Q: A phenylalanine on a strand of the target sits where the binder's own strand and helix meet. What are these proteins?

A: The target is a bacterial protein containing a phenylalanyl-tRNA synthetase beta chain core domain, and its partner is a 63-residue minibinder. Every structure and effect on binding here is a computed estimate, never a measurement.

Q: Then the target's sequence is: MRLEGTRWGELVEVDNVMSQNFSALRQWMLPSLLRVEAASSRAFYPHRMFEAGEVARPDATHPLGSRTVMVLGGMIAHADAHFSEVHSCLDTLMYYLDQAYSLEPIQHPSFLAGRVGSVVFGGKQVGVIGELHPEVLEKWQISVPAVALEIDLTELAERS

And the starting binder's is: KKYVLTFKLKDGSTFYLIFDENISSESRSLLLLLFYLFTQESDDENVEESIEEIEEKIDEFLN

Folding the sequences together gives this model.
Amino acid sequence: MRLEGTRWGELVEVDNVMSQNFSALRQWMLPSLLRVEAASSRAFYPHRMFEAGEVARPDATHPLGSRTVMVLGGMIAHADAHFSEVHSCLDTLMYYLDQAYSLEPIQHPSFLAGRVGSVVFGGKQVGVIGELHPEVLEKWQISVPAVALEIDLTELAERS
Amino acid sequence: KKYVLTFKLKDGSTFYLIFDENISSESRSLLLLLFYLFTQESDDENVEESIEEIEEKIDEFLN
């Protein structure tokens, strides 16, 4: 079973092409989470996963035209996955970090319309939270509903 | 290279921590915090032992 002590490196060294290009570092954490979920169909549900790491964001004011930010990504996947579960996760995290936030309605192509929100802190979007669009799940061969969040921790820290 | 630590919790669910071999100390602390927060909600009395075990596994992967 791949549930115990799995080392991503041996399976992914050939497949981790997104980290091979110095200028083409990942711009979103979500695809990384989707890959892990797609490989986890034999693990007991619910699946709860978190990844923290660096992503590259376009930034014309930076000398290199981009800047590296720290991002937290999370996903919950199971037959009854619902927006409230990942919202509770965000609430718990933000309460522990002593950060007040709000959610604002948005549209996002990767998320189900009406089930996605912008995470707003200090008047600026610092993340996204919602239920993944069925077409995204189908593309990644994920057979259960999934909800996700992605938070820009660098932006959150800069505004606190 | 990425690492995936997979845990089966007492309620039968599966919990994953995902990190790069170049994980920063801040990201490591955040992932440990998330493990703590979510295993506390499951009433796992051995959380402190689990955190130490996770830290050891991360150190093994990074060495």
């Amino acid at each position: 079973m791949r549930l115990e002590g799995t080392r991503w490196g041996e399976l992914v060294e050939v497949d981790n092409v997104m980290s091979q290009n110095f200028s083409a570092l990942r711009q979103w954490m979500l695809p990384s989470l989707l890959r892990v979920e797609a490989a986890s169909s034999r693990a007991f549900y619910p699946h709860r996963m978190f990844e923290a790491g660096e992503v590259a964001r376009p930034d014309a004011t930076h000398p290199l035209g981009s800047r590296t930010v720290m991002v937290l990504g999370g996903m919950i996947a199971h037959a009854d996955a619902h927006f409230s579960e990942v919202h509770s996760c965000l609430d718990t995290l933000m309460y522990y970090l002593d950060q007040a936030y709000s959610l604002e309605p948005i549209q996002h192509p990767s998320f189900l319309a009406g089930r996605v929100g912008s995470v707003v802190f200090g008047g600026k979007q610092v993340g996204v939270i919602g239920e993944l669009h069925p077409e995204v799940l189908e593309k990644w061969q994920i057979s259960v509903p999934a909800v996700a969040l992605e938070i820009d921790l660098t932006e959150l820290a800069e505004r606190s | 290279k990425k690492y995936v630590l997979t845990f089966k919790l007492k309620d039968g669910s599966t919990f994953y921590l995902i990190f790069d071999e170049n994980i920063s100390s801040e990201s490591r602390s955040l992932l440990l915090l998330l493990f703590y927060l979510f295993t506390q909600e499951s009433d796992d009395e051995n959380v402190e032992e689990s955190i130490e075990e996770i830290e050891e596994k991360i150190d093994e992967f990074l060495n």

How do they fit together?

A: The binder's second strand pairs with the target's backbone around Arg48 and that phenylalanine, Phe50. Its first helix covers a largely hydrophobic target surface running from Phe50 to Tyr96.

Q: Is Y16G/L17Q a gain or a loss for binding?

A: A large predicted loss, leaving no reliable pose. Binder Tyr16 lies against target Val36, Ser40, His47 and Met49, while Leu17 only grazes Phe50. Glycine removes the ring and favors strands poorly, a plausible cause, though the edits are not separated.

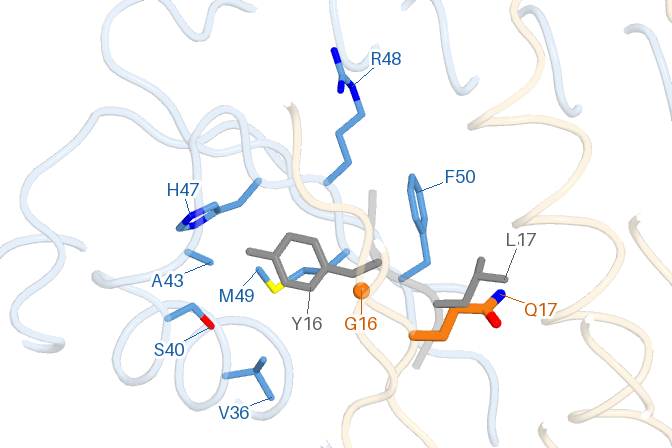
Y16G/L17Q near target Val36, His47 and Phe50, with old side chains gray, new ones orange and target residues blue. Each close-up shows one of several predicted models, with close polar atoms joined by dashes; some don't hold up in repeat predictions, and the text doesn't count them.

Q: Is S13I/T14F worse than the best design so far?

A: Yes, far worse in the prediction, again without a trustworthy pose. Binder Ser13 touches target Pro46, and Thr14 hydrogen-bonds to the backbone of target Phe44. Both replacements add bulk and lack a hydroxyl, which may disrupt this end of the pairing.

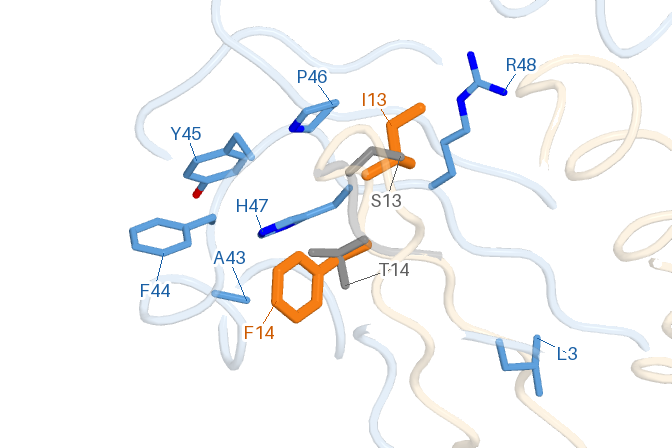
S13I/T14F beside target Ala43, Phe44 and Pro46.

Q: Is S27Q likely to harm binding?

A: No, it is predicted neutral. The longer side chain trades target Ala52 for Met70, while the pose shifts and binder Leu31 loses some packing.

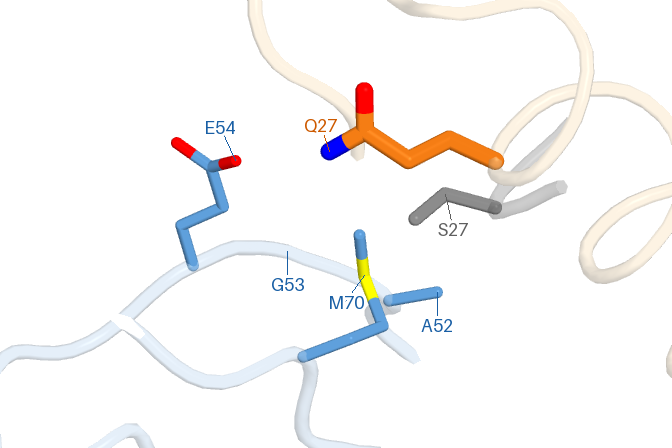
S27Q near target Ala52 and Met70.

Q: Does S13P/Y16F make a weaker binder?

A: Not weaker, just equivalent as modelled. Binder Pro13 adds contact with target Arg48. Phe16 gives up the hydrogen bond to target Ser40 and contact with Val36, but keeps its other packing, so the hydroxyl seems dispensable.

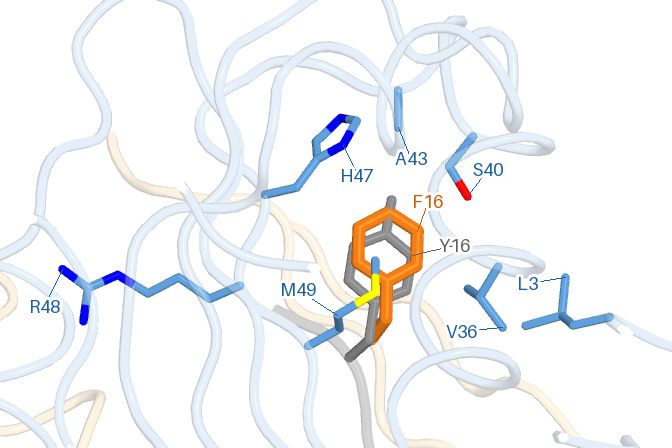
Y16F among target Val36, Ser40, His47 and Met49.

Q: Is S24D/L30Y a gain or a loss?

A: Seemingly a wash, by prediction. Binder position 24 skims target Met70 either way. Tyr30 leaves target Leu72 for Leu97 and Leu153, exchanging one hydrophobic surface for another.

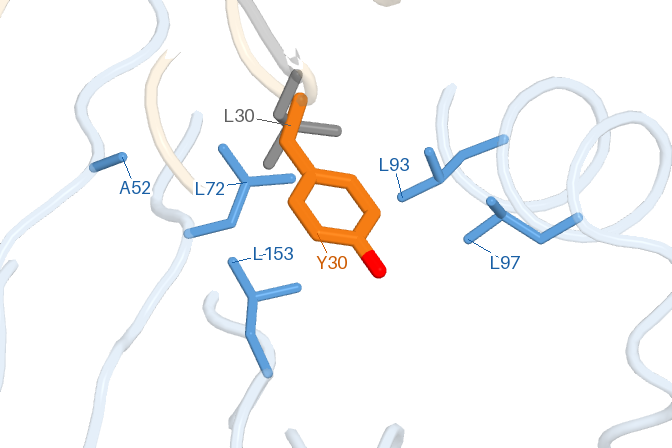
L30Y near target Leu72, Leu97 and Leu153.

Q: Does F15W/Y16F/L31E bind worse than the best design so far?

A: Yes, it is predicted worse. The binder's rings keep their packing partners, though Phe16 loses the hydrogen bond to target Ser40. Glu31 gains one to target Ala52's backbone but puts a charge against Phe50 and beside Glu51. That could be costly, as could tryptophan's bulk.

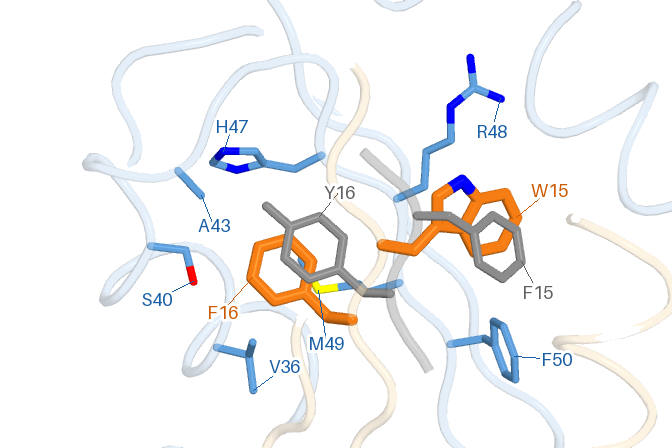
F15W and Y16F beside target Arg48, Met49 and Phe50.

Q: Is L17I likely to be harmful?

A: No, the expected effect is neutral. Either side chain only brushes target Phe50.

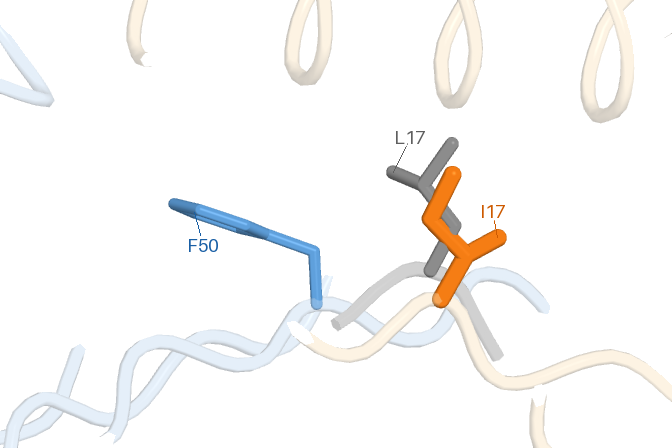
L17I beside target Phe50.

Q: Does Y3S/F7N weaken binding?

A: Yes, greatly, in the prediction. Neither position holds a steady target contact before or after, yet the pose moves and binder Tyr16 loses target Ser40 and His47. These first-strand aromatics may support the binder's own fold.

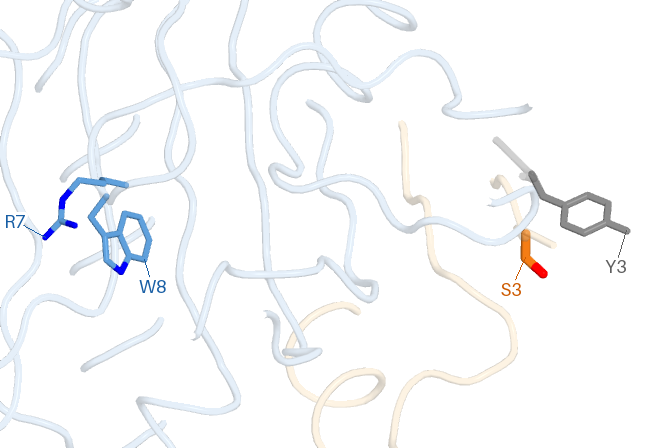
Y3S near target Arg7 and Trp8.

Q: Is K2E a gain or a loss?

A: Neither, as computed. Binder Lys2 forms a salt bridge with target Glu51 but sits near Arg26. Glutamate bridges to Arg26 and sits near Glu51, so attraction and repulsion apparently trade places. The hydrogen bond to target Ser32 survives.

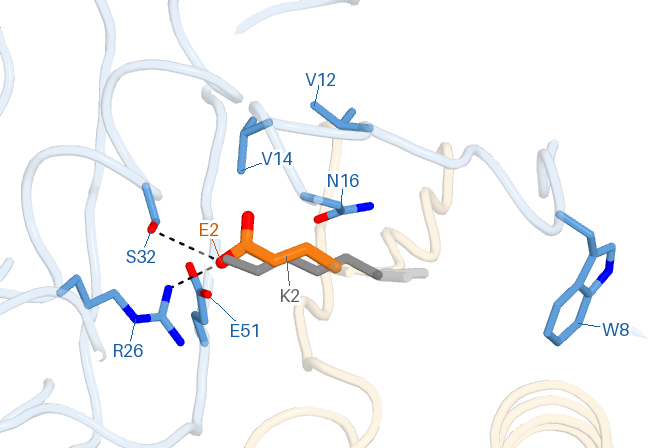
K2E among target Arg26, Ser32 and Glu51.

Q: Is L34M/L37I worse than the best design so far?

A: No, it is predicted better, and both edits carry forward. Binder Met34 still meets target Phe50 and Leu72, Ile37 still meets Thr92 and Tyr96, and binder Tyr36 now touches Tyr96 too. The new shapes may fit this hydrophobic surface more closely.

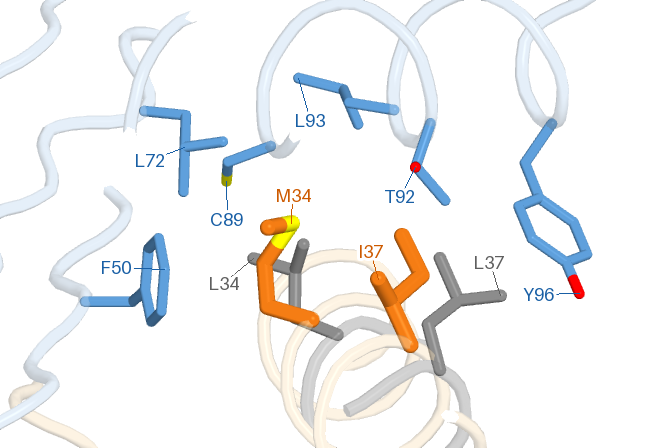
L34M/L37I against target Phe50, Leu72, Thr92 and Tyr96.

Q: Is Y16F/D20Y likely to be harmful?

A: Yes, it is predicted harmful. Binder Phe16 loses target Val36 and the Ser40 hydrogen bond, Tyr20 hardly reaches target Arg26 and Glu51, and the pose shifts. Phe16 was tolerated alongside Pro13, which casts suspicion on Tyr20 without proving it responsible.

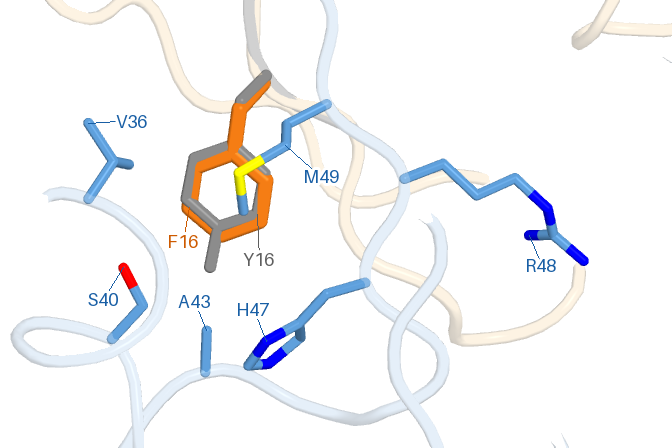
Y16F near target Val36, Ser40 and His47.

Q: Does S50D make a weaker binder?

A: A stronger one, by prediction, and it is kept. Ser50, in the binder's second helix, has no steady target contact, whereas aspartate rests against target Leu3. A charge touching leucine does little to explain the gain.

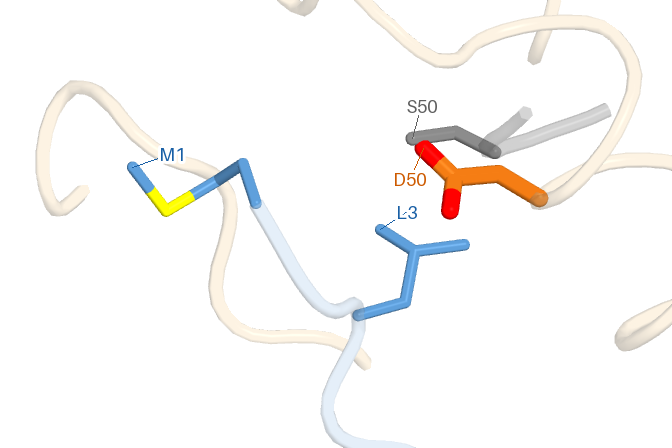
S50D near target Met1 and Leu3.

Q: Is L5I/Y16F a gain or a loss?

A: A predicted gain, and this mutant becomes the best design so far. Binder Ile5 grazes target Gly9, Phe16 again sheds the Ser40 hydrogen bond, and binder Val4 picks up target Val36, which Phe16 leaves. Branched isoleucine may steady the first strand, but neither edit is isolated.

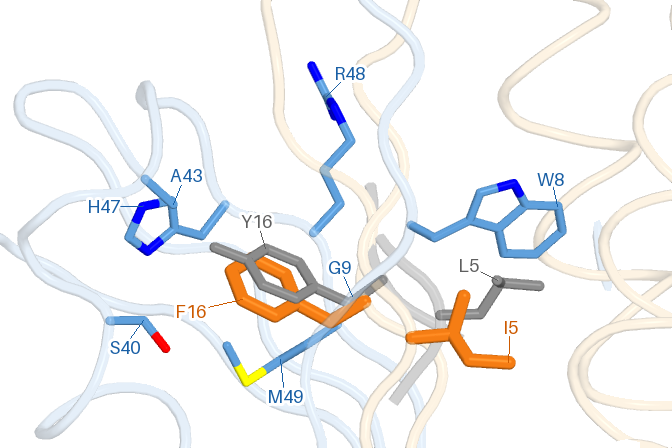
L5I/Y16F near target Gly9, Ser40 and His47.

Q: Is F35Y worse than the best design so far?

A: Yes, it is modelled as worse. Binder Phe35 has no steady target contact, and tyrosine scarcely reaches target Leu3. The hydroxyl may disturb the binder's internal packing.

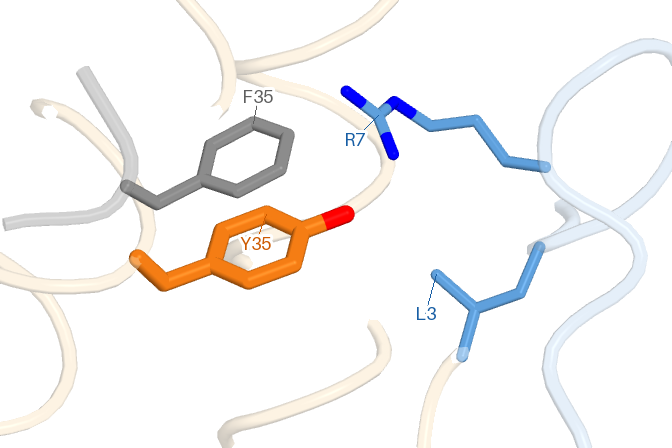
F35Y near target Leu3 and Arg7.

Q: Is S27T/I37A/F38R likely to be harmful?

A: Yes, the predicted harm is large. Binder Thr27 trades target Ala52 for Met70, Ala37 loses target Tyr96, and the pose shifts. Arg38 brings a charge against target Phe50 and Cys89 and loses contact with Arg48. Less hydrophobic cover and repulsion between the arginines could both contribute.

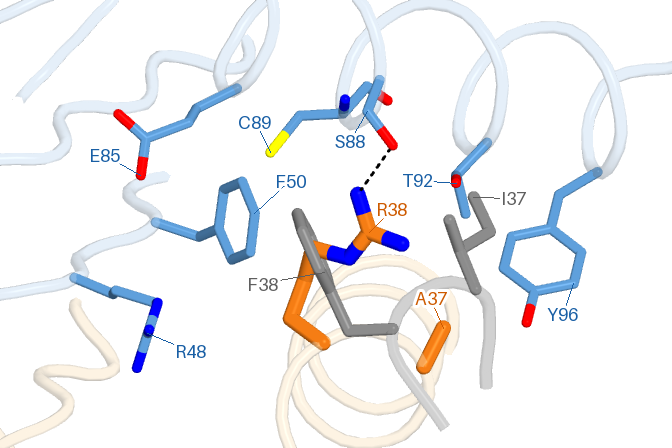
I37A and F38R near target Arg48, Phe50, Cys89 and Tyr96.

Q: Does K1S/S27Q/D44E weaken binding?

A: No, it is predicted to strengthen it, and all these edits carry forward. Binder Glu44 forms a salt bridge with target Arg2, which the shorter aspartate only approached. Gln27 spans target Ala52 and Met70, Ser1 makes little contact, and binder Phe16 regains target Val36. The bridge is a plausible contributor, as S27Q alone was neutral earlier.

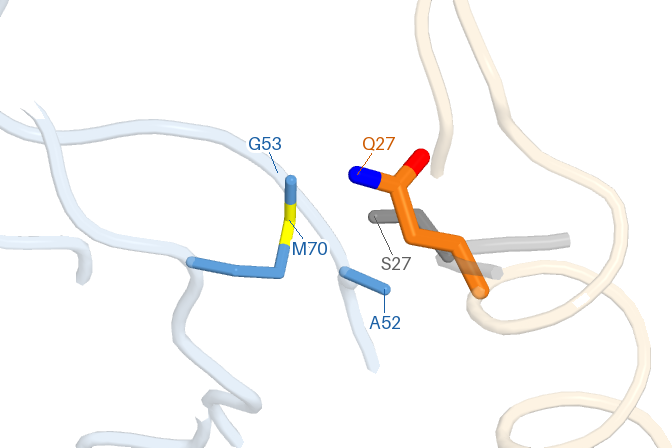
S27Q beside target Ala52 and Met70.

Q: On this background, is F35Y a gain or a loss?

A: A predicted loss again. Binder Tyr35 now hydrogen-bonds to target Arg2, while binder Phe16 slips off target Val36. With or without that bond, the hydroxyl seems to cost more than it returns.

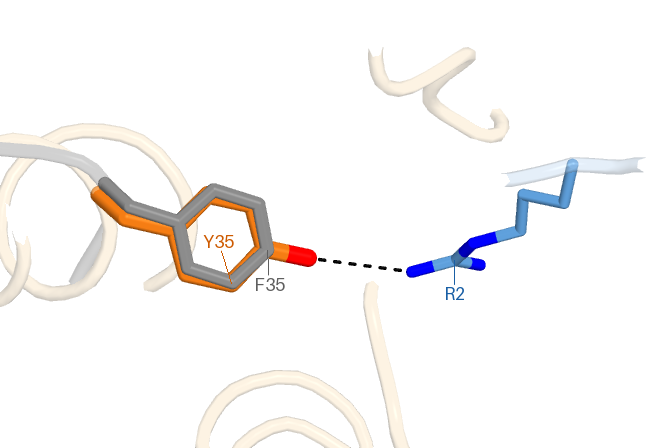
F35Y beside target Arg2.

Q: Is L9K/E53R worse than the best design so far?

A: Yes, far worse as computed. Binder position 9 loses its faint touch on target Arg2, position 53 moves from grazing target Leu3 to grazing Arg7, and binder Phe16 loses target Val36. Added positive charge near these arginines may repel, though such light contacts hardly explain the size of the loss.

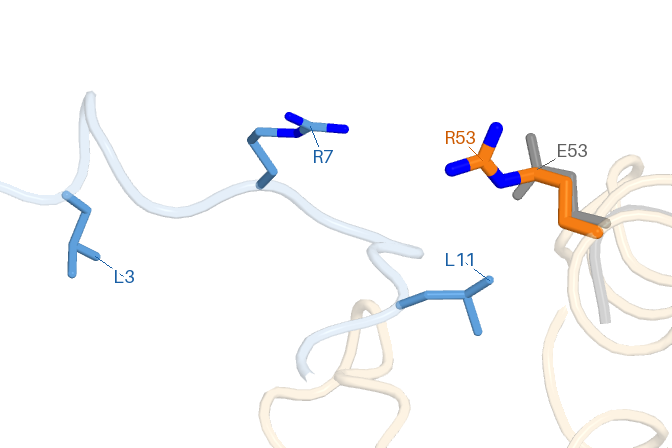
E53R near target Leu3, Arg7 and Leu11.

Q: Is M34L/Y36H likely to be harmful?

A: Yes, very harmful in the prediction. Binder Met34 by now reaches target Leu93, which leucine misses, and His36, like the tyrosine, only skims target Tyr96. The pose shifts and binder Leu31 loses target Phe50. Methionine's reach may matter, but the starting design also has Leu34, and histidine could share the blame.

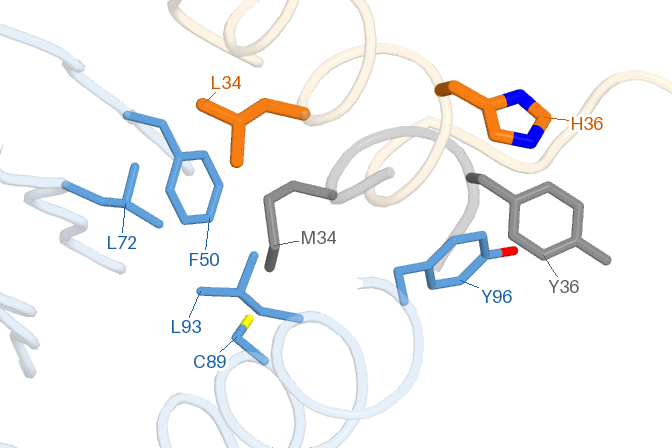
M34L/Y36H near target Phe50, Leu72, Leu93 and Tyr96.

Q: Which design is best overall?

A: The one carrying K1S/L5I/Y16F/S27Q/L34M/L37I/D44E/S50D, predicted to bind far better than the start, with a confidently modelled interface. Its sequence is: SKYVITFKLKDGSTFFLIFDENISSEQRSLLLLMFYIFTQESDEENVEEDIEEIEEKIDEFLN

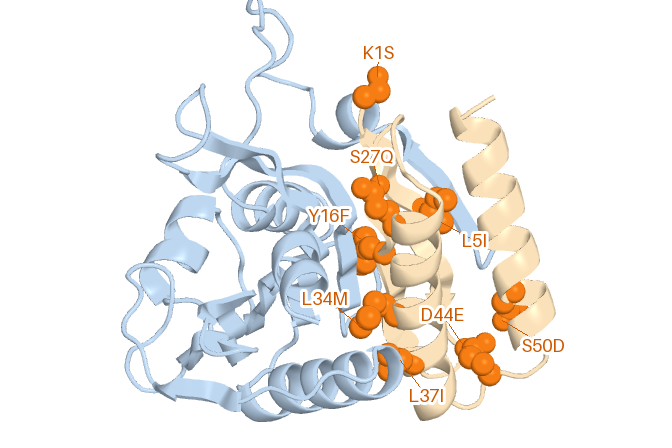
The final complex, with the target pale blue, the binder pale orange and side chains that differ from the start as orange spheres.

Q: What does this target want from a binder?

A: The predictions favor a strand paired with the target from Phe44 to Phe50, with threonine at binder position 14, aromatic rings at 15 and 16, and isoleucine at 18. Position 16 does not appear to need a hydroxyl.

They also favor a hydrophobic helix face: binder Leu31, Met34 and Phe38 around target Phe50, and Ile37 on target Thr92 and Tyr96. The binder's first strand, including Tyr3, Val4 and Phe7, ends up lying along target residues 2 to 8, and binder Glu44 complements target Arg2. Binder positions 2, 17, 27 and 30 tolerate some variation.

They disfavor tyrosine at binder position 35. Judging from combined edits, they also argue against glycine at 16, bulky hydrophobic residues at 13 and 14 together, stripping the first strand's aromatics, putting charges on the helix's hydrophobic face, and adding positive charge near target Arg2 and Arg7.